# Substitutions in a nanobody directed at a PLP-dependent transferase

The nanobody covered a largely helical surface of a PLP-dependent transferase from Atopobiaceae, formed by one helix, the loop that follows it and the helical region at the C-terminus. Nothing was measured in the laboratory: the structures were predicted, and each effect was judged from the model's score for the interface.

Target sequence: MADARYGSGLVPGGAGAGPLPSLEALGALSREMGSERWRLCSDVAQVVASYLACHPRVARVRYPGLREDALYGRASCELVGGFGPIVCYEDAATGEWHTLDLTDETDARAVIARLG

Starting nanobody: QVQLVESGGGLVQAGGSLRLSCAASGSLSDFLMMGWYRQAPGKERELVAAIDLINGETYYADSVKGRFTISRDNAKNTVYLQMNSLKPEDTAVYYCAALGLRSASRYWGQGTQVTVSS

Predicted complex (target, then binder):
């Protein structure tokens, strides 16, 4: 079965785990976005991913900046200024995966409030 | 930097009540979420109750719904777990945990023992 995931952007996933962009795609996005925007959205995404990882209604979270994520080791070496704006999480009750694109978000509390 | 201090544990007979307290060294506005976990001997640590400090929502493990209530007092920078109708199965070390807003780090208290005798 071919993986619909990709090198340059978000790909709607098939059943199961929500897709994260490849590290190559994240690197390209970082260069296009510029360091200030990348840092800001990455800071927001880090907080949001950590919140979701602790949330009782969330079974799993995928974000390269979480130490338990399989990409953490490579991402911490290959990405500069943050881990990017894309967070994926799995609803604990339904098993459904959701993708958050936090590009241009500057306020993690506001994002979290909207998720609630 | 951040310290969480649990208190209120002890020995109680089945059917009794206890209130656990978790006092934070800073303001509760510095946290996104706080909660209580417990670990009985030979078992994995499990979530008991959590409170979302942004929107006020509370969450409970199925095993404690209707018996336990999590709450907060912002003036005292403290989160509480009211435990009613205690059962021997509730016997465990109870840990307070908090997720920091700025650092996105999780902090743990040292734990407080709750023992429910039959």
């Amino acid at each position: 079965m071919a993986d619909a995931r990709y090198g340059s952007g978000l790909v709607p996933g098939g059943a199961g785990a929500g897709p994260l962009p490849s590290l190559e795609a994240l690197g390209a996005l970082s260069r296009e976005m510029g360091s200030e925007r990348w840092r800001l959205c990455s800071d927001v995404a880090q907080v949001v991913a950590s919140y979701l990882a602790c949330h009782p209604r969330v079974a799993r979270v995928r974000y390269p900046g979480l130490r338990e994520d399989a990409l953490y080791g490579r991402a911490s070496c290959e990405l500069v200024g943050g881990f990017g704006p894309i967070v994926c999480y799995e609803d604990a009750a339904t098993g459904e995966w959701h993708t958050l694109d936090l590009t241009d978000e500057t306020d993690a509390r506001a994002v979290i409030a909207r998720l609630g | 930097q951040v310290q969480l201090v649990e208190s209120g544990g002890g020995l109680v007979q089945a059917g009794g009540s206890l209130r656990l307290s978790c006092a934070a060294s800073g303001s509760l506005s510095d946290f996104l979420m706080m909660g209580w976990y417990r670990q009985a001997p030979g078992k994995e640590r499990e979530l008991v109750a959590a409170i979302d400090l942004i929107n006020g929502e509370t969450y409970y493990a199925d095993s404690v719904k209707g018996r336990f209530t999590i709450s907060r007092d912002n003036a005292k920078n403290t989160v509480y777990l009211q435990m009613n109708s205690l059962k021997p199965e509730d016997t465990a070390v109870y840990y307070c945990a908090a997720l920091g807003l700025r650092s996105a780090s999780r902090y743990w208290g040292q734990g407080t023992q709750v023992t429910v005798s039959s």

Residues are numbered sequentially along each chain, not by an antibody scheme. Initially, the binder's Leu32 and Met33 (CDR1), Asp52 (CDR2) and Leu99 (CDR3) surrounded target Tyr51. Binder Tyr59 lay along the target loop of His55, Pro56 and Arg57, while binder Ile54 rested on the C-terminal helix. Each mutant was made from, and compared with, the current lead, meaning the best design up to that point.

## N55H

N55H, in CDR2, was predicted to improve binding greatly. Asparagine had only grazed target Gly116. Histidine hydrogen-bonded to target Tyr51 and to the backbone of Ile112, Ala113 and Gly116, and packed against Ile112 and Gly116. Its larger polar ring probably helped by bridging Tyr51 and the helix end, where backbone groups often lack partners. This mutant became the current lead.

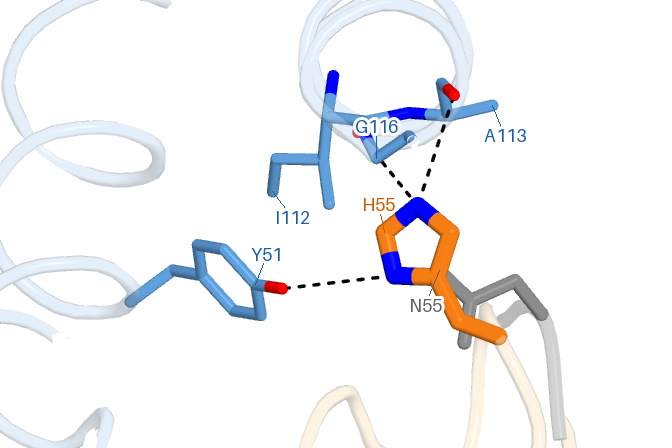
N55H with target Tyr51, Ile112, Ala113 and Gly116; the old side chain is gray, the new one orange and the target residues blue. The close-ups each come from a single predicted structure, whose polar contacts are dashed; the description keeps to bonds found in a majority of the models.

## L99H

With L99H, in CDR3, predicted affinity fell sharply. Leucine had lain against target Ser50, Tyr51 and Cys54. Histidine added a hydrogen bond to the Ser50 backbone but lost Tyr51, suggesting that a polar bond could not replace nonpolar packing on that ring.

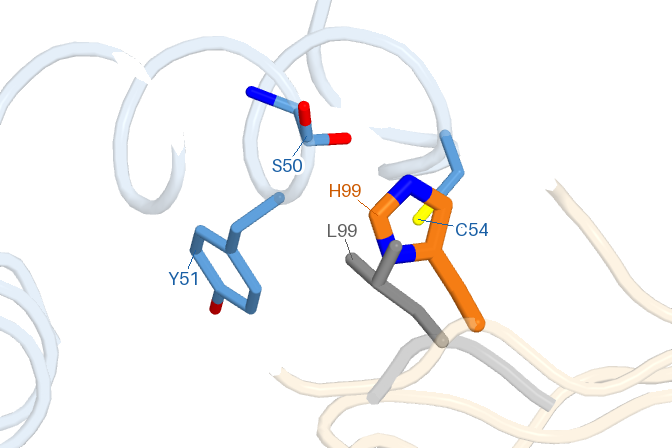
L99H beside target Ser50, Tyr51 and Cys54.

## H55P

The H55P mutant was far less likely to bind, by the model. No reliable placement on the target emerged. Proline cannot supply histidine's side-chain hydrogen bonds to target Tyr51 and the helix end, and it may also have distorted CDR2.

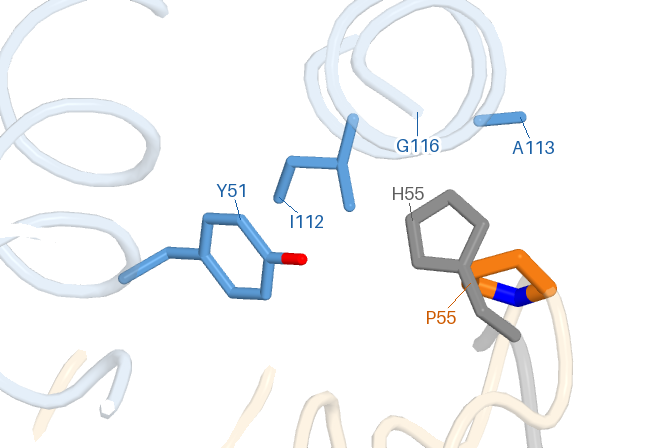
H55P with target Tyr51, Ile112, Ala113 and Gly116.

## S29P+I54S+A104G

S29P+I54S+A104G was inferior by the score. Binder Ile54 had packed against target Arg109, Ile112 and Ala113, whereas serine merely brushed Tyr51 and Ile112. Binder Pro29 made no lasting contact, Gly104 formed a backbone hydrogen bond to target Ser50, and binder Asp30 gained a salt bridge to target Arg109. Lost packing at position 54 was a plausible cause, though not isolated.

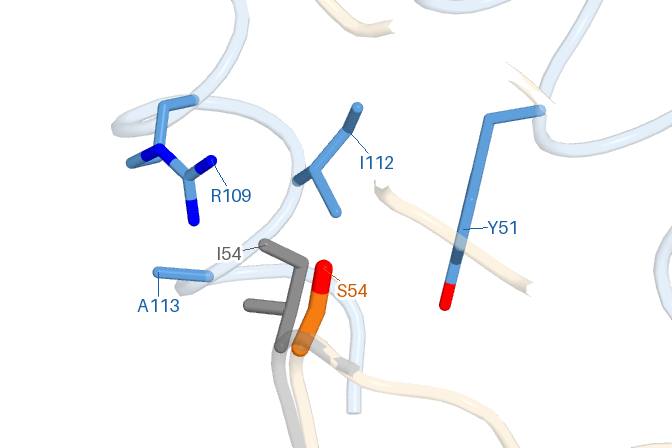
I54S near target Tyr51, Arg109, Ile112 and Ala113.

## I54E

I54E was predicted to impair binding severely. Glutamate kept contact with target Arg109 and Ile112 and formed a salt bridge with the arginine, but lost Ala113. The ion pair apparently did not repay the cost of placing a charge against a nonpolar patch.

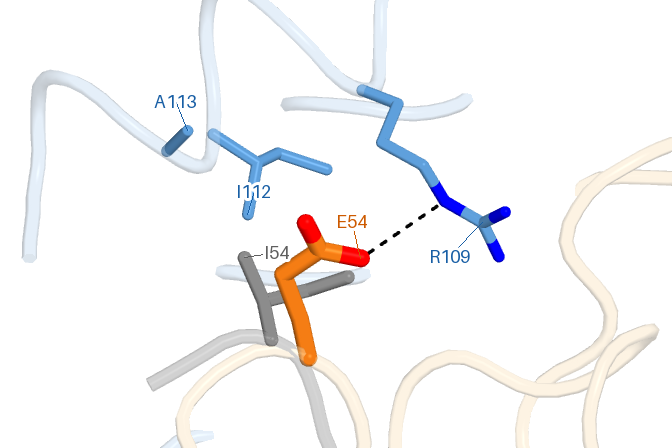
I54E against target Arg109, Ile112 and Ala113.

## F31M+L99V+L101R

Predicted affinity decreased greatly for F31M+L99V+L101R. The model could not place this mutant with confidence. Valine may have been too short to replace Leu99 against target Tyr51, and binder Arg101 may have repelled target Arg109, which leucine had touched. These effects could not be separated.

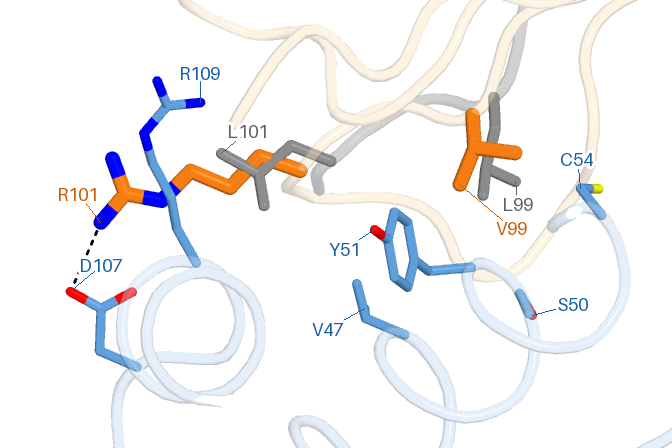
L99V and L101R with target Val47, Ser50, Tyr51, Cys54, Asp107 and Arg109.

## D52W+Y59F+A104G

By the score, D52W+Y59F+A104G was far inferior, and its binding mode was uncertain. Binder Asp52 had hydrogen-bonded to target Tyr51 and His55, and binder Tyr59 to target His55 and Arg57. Removing both the carboxylate and the hydroxyl, while adding tryptophan's bulk, probably disrupted this network.

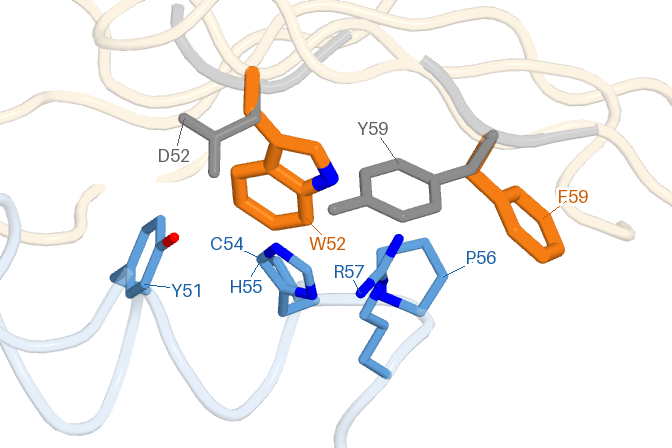
Y59F and D52W, laid onto the earlier design's pose, with target Tyr51, Cys54, His55, Pro56 and Arg57.

## D52G+H55Y+Y59S

D52G+H55Y+Y59S made binding much less likely, according to the model, which found no dependable arrangement. Three CDR2 side chains that had hydrogen-bonded to the target changed together, so none could be blamed alone.

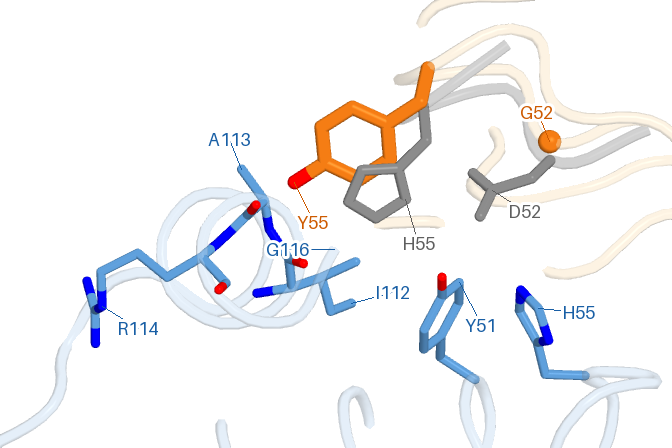
H55Y and D52G, superimposed on the earlier design's pose, with target Tyr51, His55, Ile112, Ala113, Arg114 and Gly116.

## L99M

L99M lowered predicted affinity. Methionine retained target Ser50 and Cys54 but, like histidine, lost Tyr51. Hydrophobicity alone therefore seemed insufficient, and leucine's branched shape probably mattered.

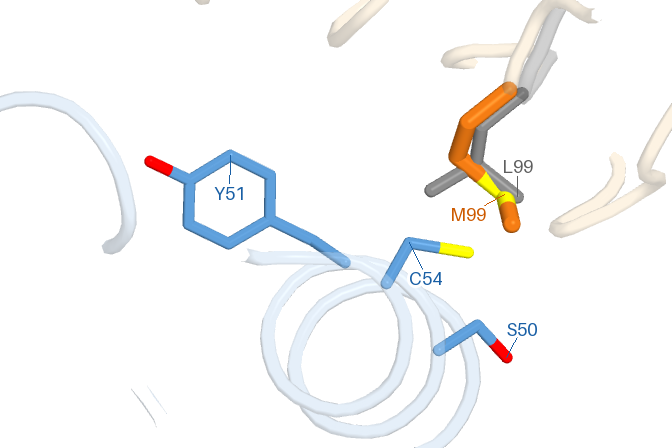
L99M beside target Ser50, Tyr51 and Cys54.

## E57Y

The CDR2 substitution E57Y was predicted to impair binding. It exchanged a salt bridge with target Arg57 for a hydrogen bond to the backbone of target Gly116. Charge pairing appeared to be worth more here.

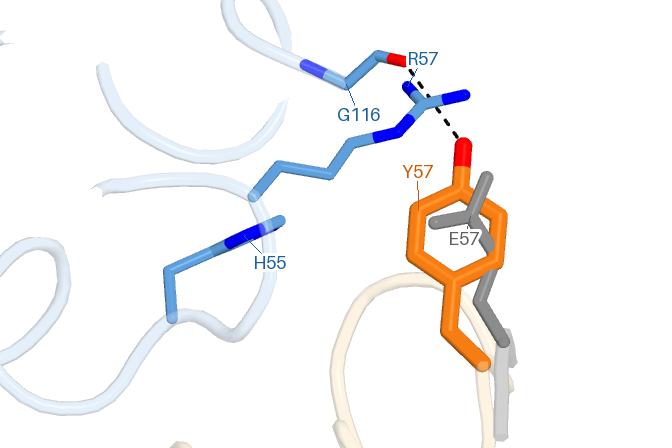
E57Y near target His55, Arg57 and Gly116.

## L101F

L101F, in CDR3, scored as inferior to the current lead. Leucine and phenylalanine both rested against target Arg109, so the contacts did not explain the difference.

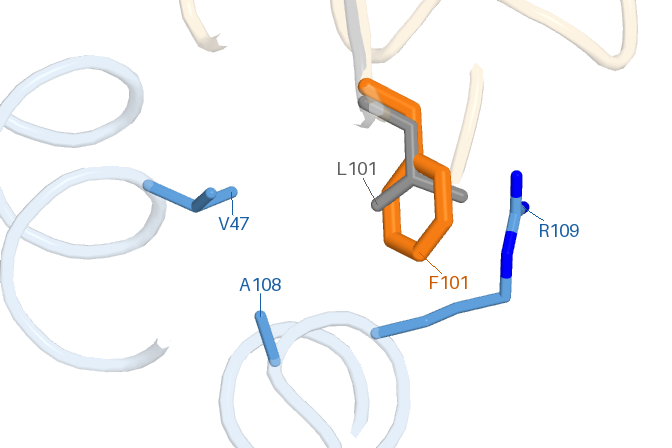
L101F with target Val47, Ala108 and Arg109.

## D52Y

D52Y caused a large decrease in predicted affinity and left no trustworthy model of the complex. Aspartate had hydrogen-bonded to both target Tyr51 and His55. Together with the tryptophan and glycine combinations, this result suggested a need for a compact hydrogen-bond acceptor.

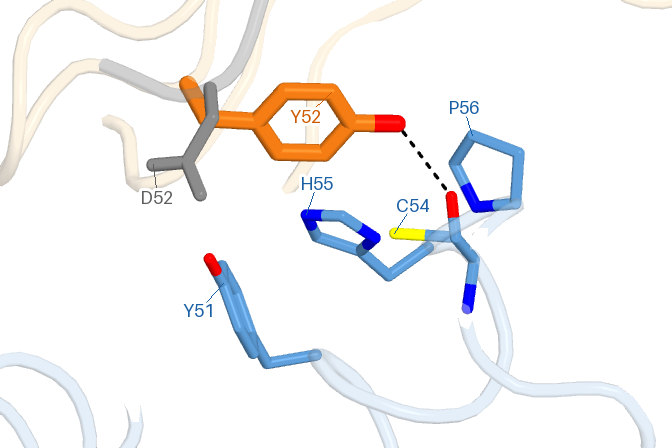
D52Y with target Tyr51, Cys54, His55 and Pro56.

## F31Y

F31Y, in CDR1, was superior by the score and became the current lead. Phenylalanine had scarcely reached target Arg109, and tyrosine had no persistent target contact. Elsewhere, binder His55 gained packing on target Ala113, while binder Leu101 lost target Arg109. Any benefit was probably indirect, as the contacts offered no clear explanation.

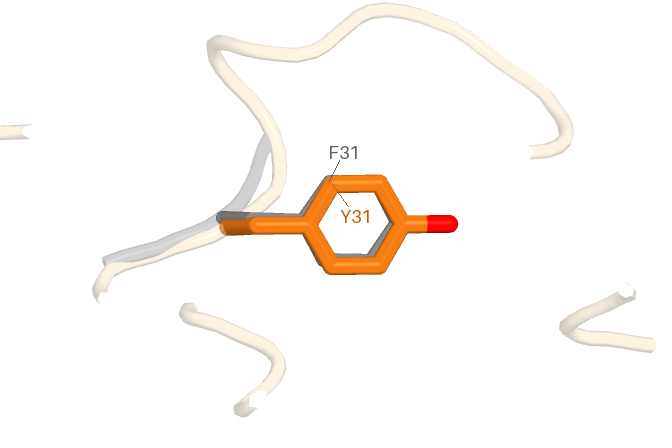
F31Y, with no target residue close enough to be drawn.

## L32I+M33E+Y59R

L32I+M33E+Y59R was predicted to impair binding heavily, and no convincing complex was obtained. Binder Leu32 and Met33 had both packed against target Tyr51. A charge beside that ring, or an arginine facing target Arg57, could each have been unfavorable.

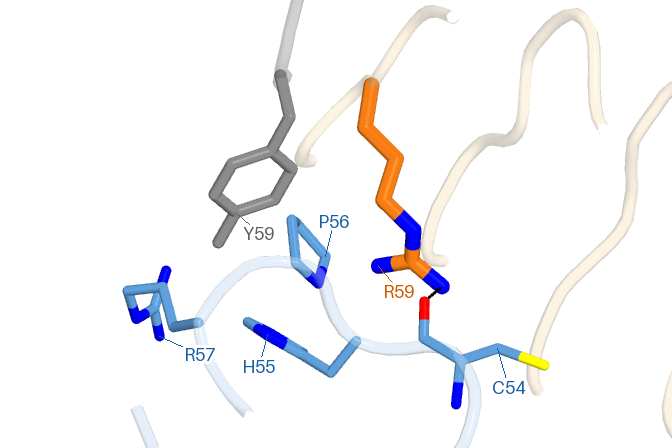
Y59R beside target Cys54, His55, Pro56 and Arg57.

## S103T

S103T left predicted affinity essentially unchanged. Neither side chain at this CDR3 position consistently touched the target, and the substitution was not retained.

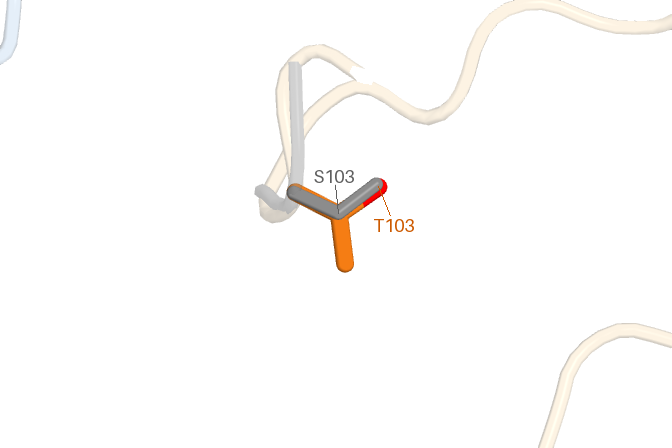
S103T, with no target residue near enough to show.

## H55N

The reversion H55N was much less likely to bind, by the model. Asparagine again only skimmed target Gly116, giving up the hydrogen bonds to target Tyr51 and the helix end. Binder Asp52 also lost its bond to target His55. The binder's histidine thus remained important with Tyr31 present.

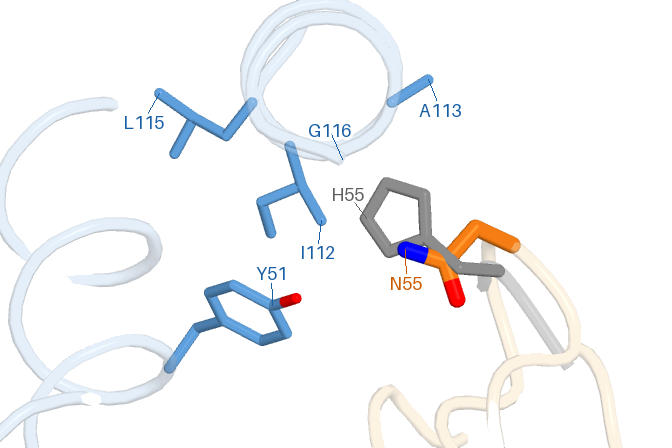
H55N with target Tyr51, Ile112, Ala113, Leu115 and Gly116.

## S29Y+Y59T+L101I

For S29Y+Y59T+L101I, predicted affinity dropped steeply. Binder Tyr59 had spanned target His55, Pro56 and Arg57 and hydrogen-bonded to the histidine, whereas threonine reached only Pro56. This loss may have outweighed the new contacts with target Arg109, a backbone hydrogen bond from binder Tyr29 and packing by Ile101.

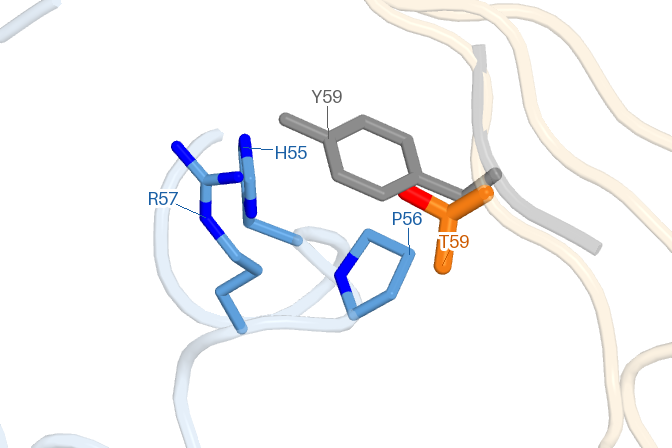
Y59T against target His55, Pro56 and Arg57.

## I54V+G100E+R102S

I54V+G100E+R102S was predicted to improve binding and was carried forward. Valine gave up target Arg109 but, unlike serine or glutamate, stayed packed against both Ile112 and Ala113. Binder positions 100 and 102 had no stable target contact before or after. However, binder Leu101 and Arg106 regained target Arg109 and Cys54, respectively, perhaps through a shift in CDR3. No single substitution could be credited.

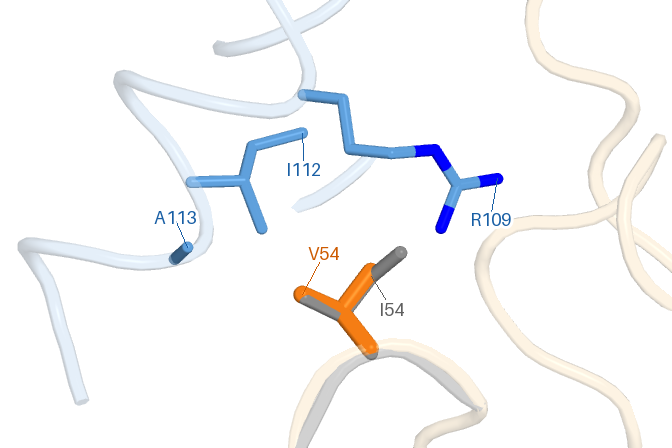
I54V beside target Arg109, Ile112 and Ala113.

## The resulting design and the target's preferences

The best design carried F31Y+I54V+N55H+G100E+R102S. It was far superior to the starting nanobody by the score, and its interface was predicted with confidence.

Final nanobody: QVQLVESGGGLVQAGGSLRLSCAASGSLSDYLMMGWYRQAPGKERELVAAIDLVHGETYYADSVKGRFTISRDNAKNTVYLQMNSLKPEDTAVYYCAALELSSASRYWGQGTQVTVSS

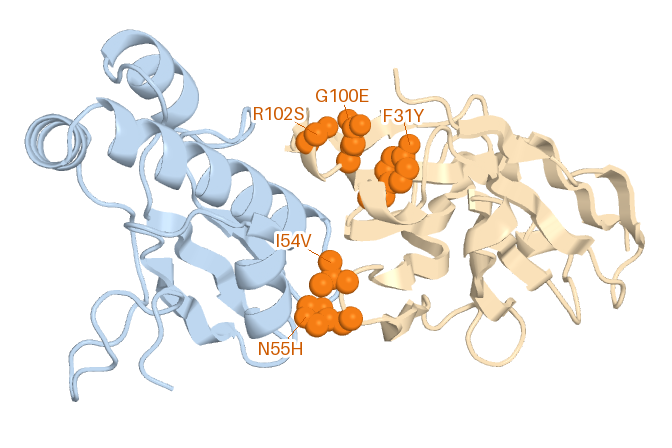
The final complex, with the target pale blue, the binder pale orange and the side chains that differ from the start as orange spheres.

The predictions favored a binder that enclosed target Tyr51 while holding the neighboring loop and the C-terminal helix. The clearest preferences on the binder were histidine at 55 to link Tyr51 with the helix end, a compact aspartate at 52 to bond with target Tyr51 and His55, and leucine at 99 to pack on Tyr51. Position 54 suited a branched nonpolar residue, isoleucine or valine, against target Ile112 and Ala113, and position 57 suited an acid opposite target Arg57. Binder Tyr59 on the loop, and the nonpolar Leu32 and Met33, also appeared worth keeping, although they were changed only in combinations.

The predictions disfavored asparagine or proline at 55, bulky aromatics at 52, glutamate at 54, histidine or methionine at 99, tyrosine at 57 and phenylalanine at 101. More generally, they argued against gaining a hydrogen bond or salt bridge at the expense of well-fitted nonpolar packing.